# Side chains for a mixed polar and apolar site on a Fictibacillus protein

This site poses a problem of mixed chemistry. Aromatic and aliphatic side chains, which prefer to be covered, lie among acidic and basic groups, which need water or a polar partner. A binder has to bury the former without stranding the latter. The target is a cytoplasmic protein from Fictibacillus macauensis ZFHKF-1, possibly just one domain of it, and the design is an 82-residue minibinder.

Target sequence: MSFEQEMNTMYQEIAEKVHEIIPVEWERFYFYDNITDDGADIYFFFNTIENPDIYIYSVDLRTKKMVPLNKYKVNYIELYFLSEKLRDIFKKHKQELWYSFTMIVERSGKFKLHYDYTNWDATDYDPSARLMLWEYKYLGAAPTDEDDKEIVEQYLKEYPHNPI

Starting binder: MEEDETLSLESYKRFLKALRKKRDEYGIISVNPLDIEPDIDDDGNPYVSFVVRAKDKDGNVAYYYWKMYDDELYLEKREDIR

Modelled complex:
């Protein structure tokens, strides 16, 4: 099977899993993972058809008790396995390895993908900064305090191509 | 006063900022939140509990069980993975 065929299979499997996890009629979701040999940071944001201007953080499925804790943990583990398989396809085909990836999926089936080849664990950008920068880029969430504003300015200066 | 609709994301962002302040002590460089739950202790003081999978600067991966009172973190338990 070609590299492109294997990638497209994995994109579909990830999207189908996220669709299965979301318990309501959604319009668009943003899926993110940062995965290394040591672990992963995985989340998604989705809107609903009823409230398309509001994005819901995937952890809220648990904190608002929309799913039981055991189901939430299983869902995370399954997404983790799919993300590892996607990264392993890049290894198998000797492609450059990304550290994180964002997938944007619309209910119509349209999607966009973005690979980030930056090892953020090796930088001074901590988990707080990374989440804020991701939300700024993908969700348009402006920084709310002076430290975050300075981080955005520093980030865009150091990485003018905005690799997140 | 309950901030139900934004509690988990806002609480998680406050948690990540509190981890930044503790970076000399714990050195956590990546985090995956597994559970976030607001609660009240036996004395009636509100807190938020966080269960996270995290990697430190030495490459160790563990489950960390935190309680956050206001913006102060208290580590309750650590379960090493590798």
């Amino acid at each position: 099977m070609s590299f492109e065929q294997e990638m497209n299979t994995m994109y579909q499997e990830i999207a189908e899993k996220v669709h299965e996890i979301i318990p309501v009629e959604w319009e668009r979701f943003y899926f993110y993972d940062n995965i290394t040999d040591d672990g992963a940071d995985i989340y998604f944001f989705f809107n609903t058809i009823e409230n398309p201007d509001i994005y819901i953080y995937s952890v809220d499925l648990r904190t608002k008790k929309m799913v039981p804790l055991n189901k939430y943990k299983v869902n995370y583990i399954e997404l983790y396995f799919l993300s590892e398989k996607l990264r392993d396809i890049f290894k198998k085909h000797k492609q450059e390895l990304w550290y994180s990836f964002t997938m944007i999926v619309e209910r119509s089936g349209k999607f966009k993908l973005h690979y980030d080849y930056t090892n953020w664990d090796a930088t001074d950008y901590d988990p707080s900064a990374r989440l804020m920068l991701w939300e700024y880029k993908y969700l348009g969430a402006a920084p709310t305090d002076e430290d975050d504003k300075e981080i955005v300015e520093q980030y865009l200066k150091e990485y003018p191509h905005n690799p997140i | 006063m309950e901030e139900d609709e934004t509690l988990s994301l806002e609480s998680y962002k406050r948690f990540l900022k509190a981890l930044r302040k503790k970076r000399d002590e714990y050195g956590i460089i990546s985090v995956n939140p597994l559970d976030i739950e607001p609660d009240i202790d036996d004395d009636g003081n509100p807190y938020v509990s966080f269960v996270v999978r995290a990697k430190d600067k030495d490459g160790n991966v563990a489950y960390y069980y935190w309680k956050m009172y206001d913006d102060e973190l208290y580590l309750e338990k650590r379960e090493d993975i590798r």

Every structure and outcome here is computed, and none comes from an assay. Each round modifies the baseline, meaning the best design so far. Target residues are labelled as such, and all others belong to the binder.

At the start, the binder's first helix runs from target D60 and T63, past Y57 and L131, to D145 and D148. Its first strand reaches target residues including V59, R62 and P127.

## Round 1: S30G + P33I

S30G + P33I ranks far worse. In the first strand, S30 only grazes target D121, P127 and R130, while P33 rests on target V59. The variant has no reliable pose, so its contacts are unknown. Adding a glycine and removing a proline both loosen the backbone, which may unsettle the strand.

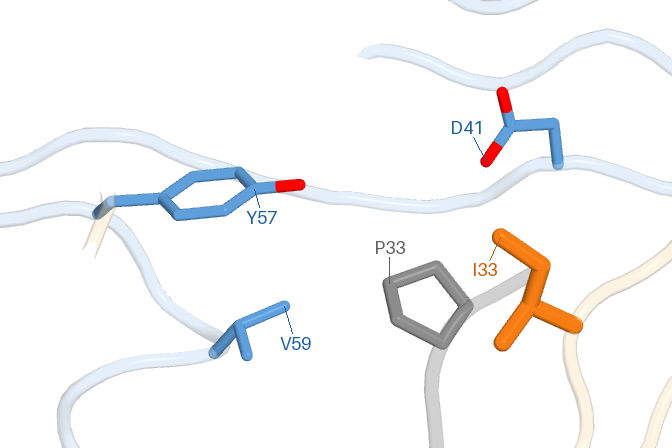
P33I near target D41, Y57 and V59, with the old side chain gray, the new one orange and target residues blue. These views use one predicted model apiece and draw its polar contacts as dashes; the description keeps to bonds found in a majority of the models.

## Round 2: L9T + Y12E

With L9T + Y12E, the modelled interface deteriorates sharply. Both positions lie in the first helix, where L9 meets target F45 and Y57, and Y12 covers target Y57 and L131. The variant cannot be placed with confidence. A small polar group and a carboxylate are probably poor cover for this apolar patch, though their effects cannot be separated.

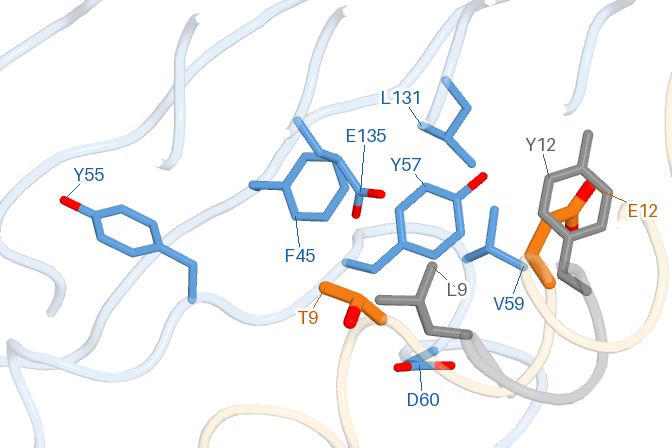
L9T + Y12E beside target F45, Y57, L131 and E135.

## Round 3: T6F

T6F is predicted to be very helpful and becomes the baseline. T6, in the loop before the first helix, has no lasting contact, and the phenyl ring only brushes target T63 and K64. S8 gains a backbone hydrogen bond to target D60, while N32, P33 and D35 each lose a contact. The ring may help seat the start of the helix, but these contacts do not explain so large a gain.

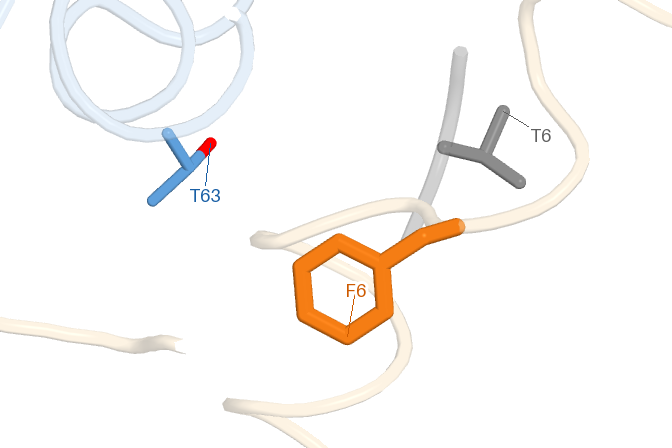
T6F near target T63, with the old binder laid onto the new pose.

## Round 4: F15L

F15L is predicted to impair binding severely. F15 sits in the first helix without a steady hold on the target, yet the leucine variant yields no dependable pose. Interface contacts offer no explanation. The ring may instead support the binder's own core, holding the helix in place.

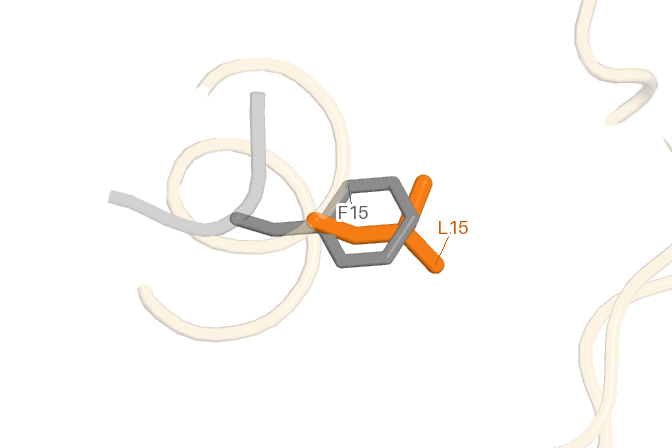
F15L, with no target residue close enough to be drawn.

## Round 5: V31A

The design carrying V31A ranks much worse. From the first strand, V31 lies against target P127, whereas alanine loses that contact and only skims target D41. L34 gains contact with target Y76, and R82 loses its salt bridge to target D38. Valine's branched side chain suits both a strand and the apolar proline ring, and a lone methyl is probably too short.

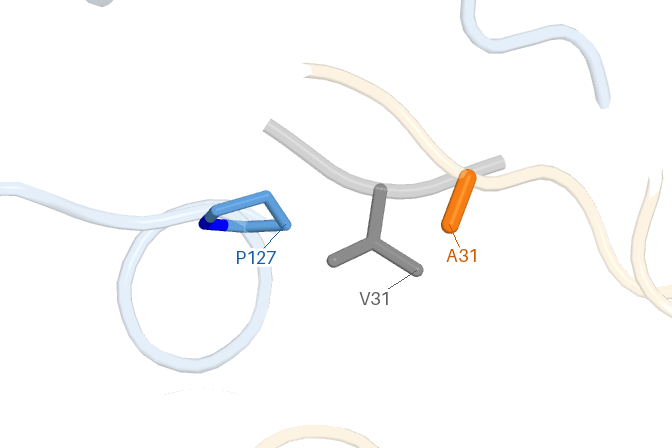
V31A next to target P127.

## Round 6: E3D + K17R

E3D + K17R is predicted to be strongly harmful. Loop position 3 stays clear of the target with either acid, and R17 in the helix keeps the salt bridges that K17 makes to target D145 and D148. Elsewhere, S8 loses hydrogen bonds to target D60 and T63, and R82 parts from target D38. Local contacts do not explain the drop, but conserving charge evidently does not guarantee the same fit.

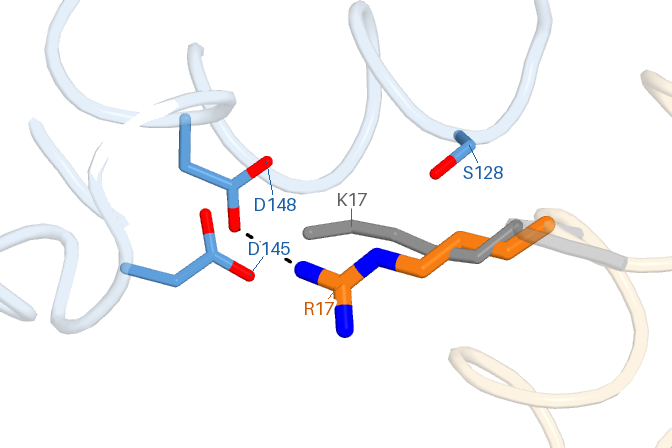
K17R with target S128, D145 and D148.

## Round 7: L16Y + R82Q

L16Y + R82Q ranks far below the baseline. Helix residue L16 nestles against target P127 and S128, and R82, ending the last strand, pairs with target D38. No trustworthy pose emerges. Tyrosine may crowd the leucine's space, and glutamine cannot form a salt bridge, but this round does not distinguish the two effects.

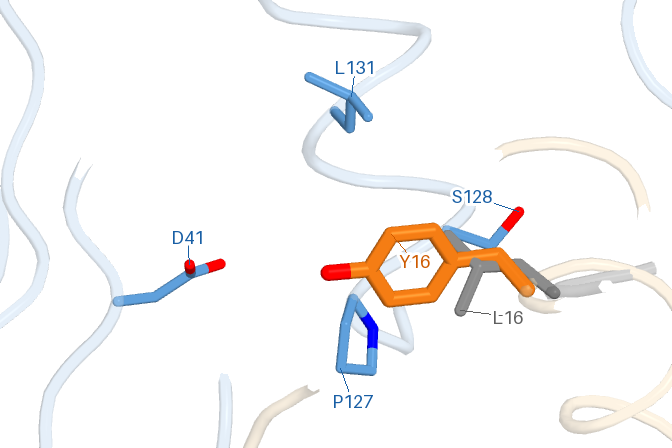
L16Y among target D41, P127, S128 and L131.

## Round 8: F6S + L9I

After F6S + L9I, the modelled interface deteriorates greatly. Serine gives up the light touch of F6 on target T63 and K64, while I9 still reaches target F45 and Y57. S8 loses its hydrogen bonds to target D60 and T63, although L7, K13 and N32 gain contacts. Losing the ring fits round 3 as an explanation, but isoleucine's weaker preference for helices may also contribute.

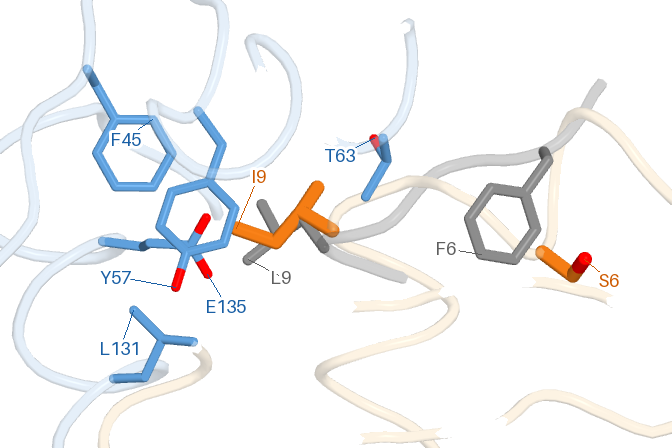
F6S + L9I near target F45, Y57, T63, L131 and E135.

## Round 9: R20Y + I36N

R20Y + I36N is predicted to do substantial harm. From the helix, R20 forms a salt bridge with target D126 and a hydrogen bond with target S128. In the first strand, I36 leans on target V59. The variant's placement is too uncertain to read. One replacement removes a charge facing an acid and the other makes an apolar contact polar, so either could be costly.

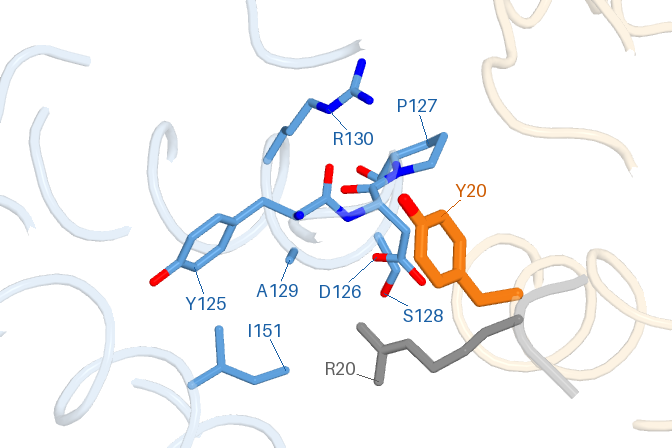
R20Y near target D126, P127 and S128, with the variant laid onto the earlier design's pose.

## Round 10: S8A + L9F

S8A + L9F is predicted to improve binding, and both replacements enter the baseline. A8 trades the serine's hydrogen bonds to target D60 and T63 for packing against T63. F9 has no persistent contact in this model, unlike the leucine on target F45 and Y57. Y12 moves from target L131 to V59, K13 gains target Y57 and L131, and I36 leaves target V59. Alanine favors helices and the pair may reseat this one, but neither replacement can be credited alone.

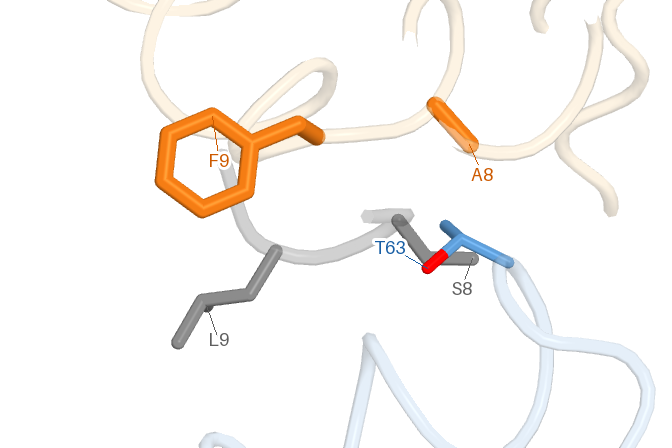
S8A + L9F with target T63, the old binder being laid onto the new pose.

## Round 11: E3L + L7N

The modelled interface improves with E3L + L7N, making this the baseline. Neither loop position has a steady contact beforehand. Now L3 grazes target T63, K64 and K65, and N7 grazes target D60.

The pose also shifts. D4 and F6 gain backbone hydrogen bonds to target K64, and F6 settles on target T63. Y12 leaves target Y57 and V59, and K13 leaves target Y57. In this baseline, A8 covers those two target residues, and F9 meets target F45, Y57, L131 and E135. The benefit plausibly comes from this rearrangement, since the new side chains touch so little.

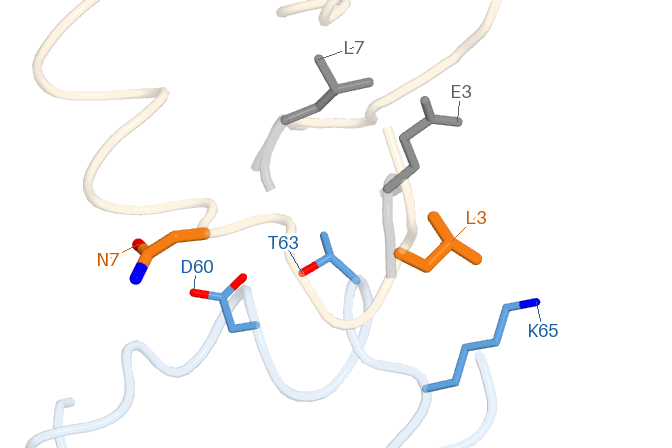
E3L + L7N near target D60, T63 and K65, with the old binder laid onto the new pose.

## Round 12: Y12K + L16M

Y12K + L16M ranks much worse. K12 keeps the tyrosine's contact with target L131, adding a salt bridge to target D41 and a hydrogen bond to target Y57. M16 retains target P127 and S128 but loses L131. In the strand, I29 separates from target D121 and R130, and V31 from target P127. The new polar bonds apparently fail to compensate, perhaps because two flexible side chains support the packing less well.

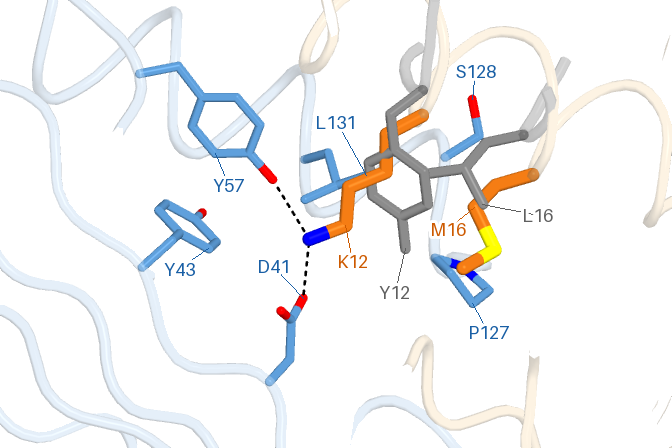
Y12K + L16M among target D41, Y57, P127, S128 and L131.

## Round 13: A8S + F9Y

A8S + F9Y is predicted to be harmful. S8 keeps target Y57, loses target V59, and bonds to target D60 through its side chain instead of its backbone. Y9 keeps the phenylalanine's contacts and adds a hydrogen bond to target E135. Elsewhere, E10 moves away from target E135, P33 and L34 gain contacts, and I29 again loses target D121 and R130. The two hydroxyls may not repay the cost of shedding water here.

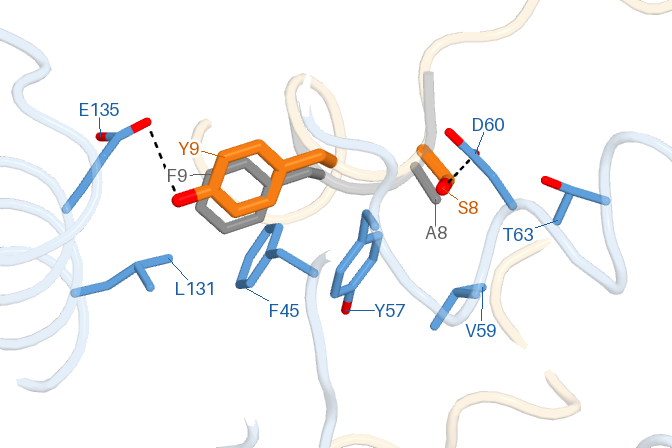
A8S + F9Y beside target F45, Y57, V59, D60, L131 and E135.

## Round 14: R82E

R82E is predicted to be harmless, with no clear benefit, so the baseline stands. The terminal arginine's salt bridge to target D38 disappears, and glutamate finds no regular partner. Tolerance of a charge reversal suggests that this bridge contributes little. It also points toward L16Y as the problem in round 7, although the baseline was different then.

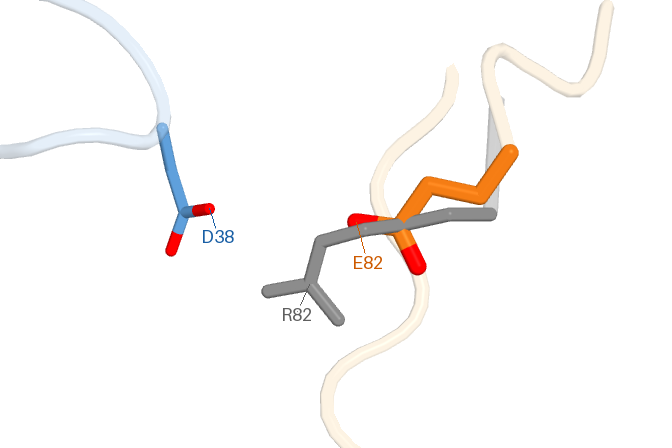
R82E near target D38.

## Round 15: N7S + N32S

N7S + N32S ranks about level with the baseline and is not kept. Position 7 still only brushes target D60. In the strand, N32 touches target A40, whereas S32 hydrogen-bonds to that residue's backbone and to target D41. R53 also gains a bond to the target A40 backbone. These bonds may simply replace ones made with water.

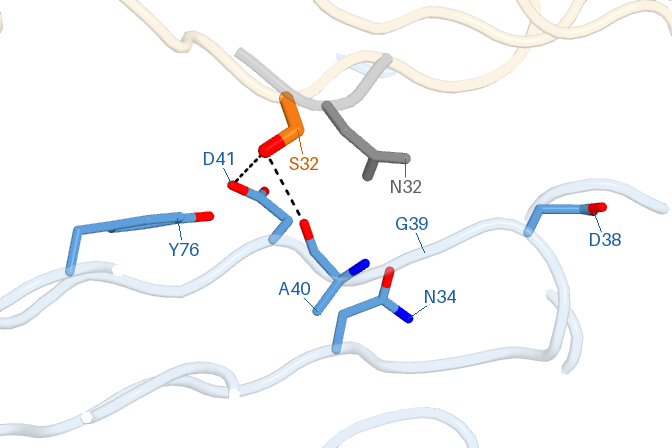
N32S among target D38, G39, A40 and D41.

## Round 16: E37H + R53K

With E37H + R53K, the modelled interface is essentially unchanged, and neither replacement is carried forward. In the first strand, E37 skims target R62, and H37 skims target R62 and T63. In the second, R53 lightly touches target D38, G39 and A40, while K53 hydrogen-bonds to the D38 backbone. Both positions seem peripheral enough to accept other polar side chains.

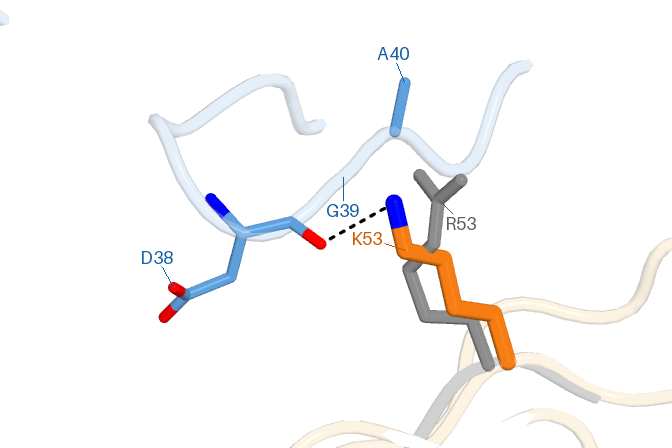
R53K next to target D38, G39 and A40.

## What the target wants from a binder

The best design is the round 11 baseline, E3L + T6F + L7N + S8A + L9F. It ranks far better than the start, and its interface is predicted with confidence.

Final binder: MELDEFNAFESYKRFLKALRKKRDEYGIISVNPLDIEPDIDDDGNPYVSFVVRAKDKDGNVAYYYWKMYDDELYLEKREDIR

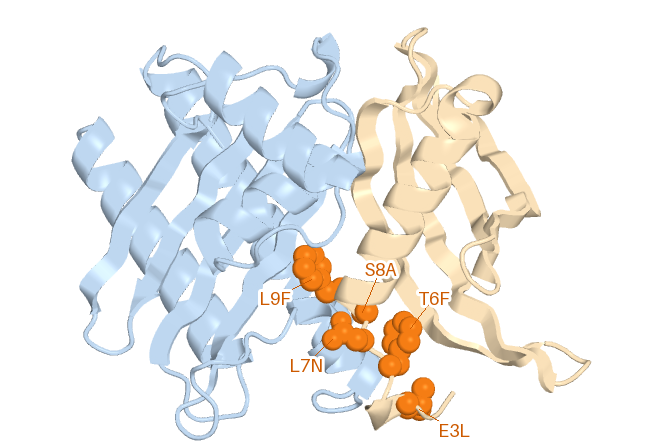
The final complex, with the target pale blue, the binder pale orange and side chains that differ from the start as orange spheres.

The predictions favor an apolar helix face, with small A8 over target Y57 and V59, aromatic F9 on target F45, Y57 and L131, and Y12 and L16 covering the region of target L131 and P127. Before the helix, they favor a ring at position 6 and a loop whose backbone bonds to target K64. Along the strand, branched V31 meets target P127, I29 lies by target D121 and R130, and I36 meets target V59. Single replacements support F6, V31 and the non-contacting F15, while the other preferences rest on paired changes or contacts alone.

Around this core, the best model matches charges: K13 with target E135, K17 with target D145 and D148, R20 with target D126, D35 with target R62, and K55 with target D38 and D121. Positions 7, 32, 37, 53 and 82 appear tolerant of the polar alternatives tried.

The predictions argue against shrinking F6, F15 or V31. More tentatively, they disfavor loosening the strand backbone, enlarging L16, and putting hydroxyls or charges on the apolar helix face, even where these add hydrogen bonds.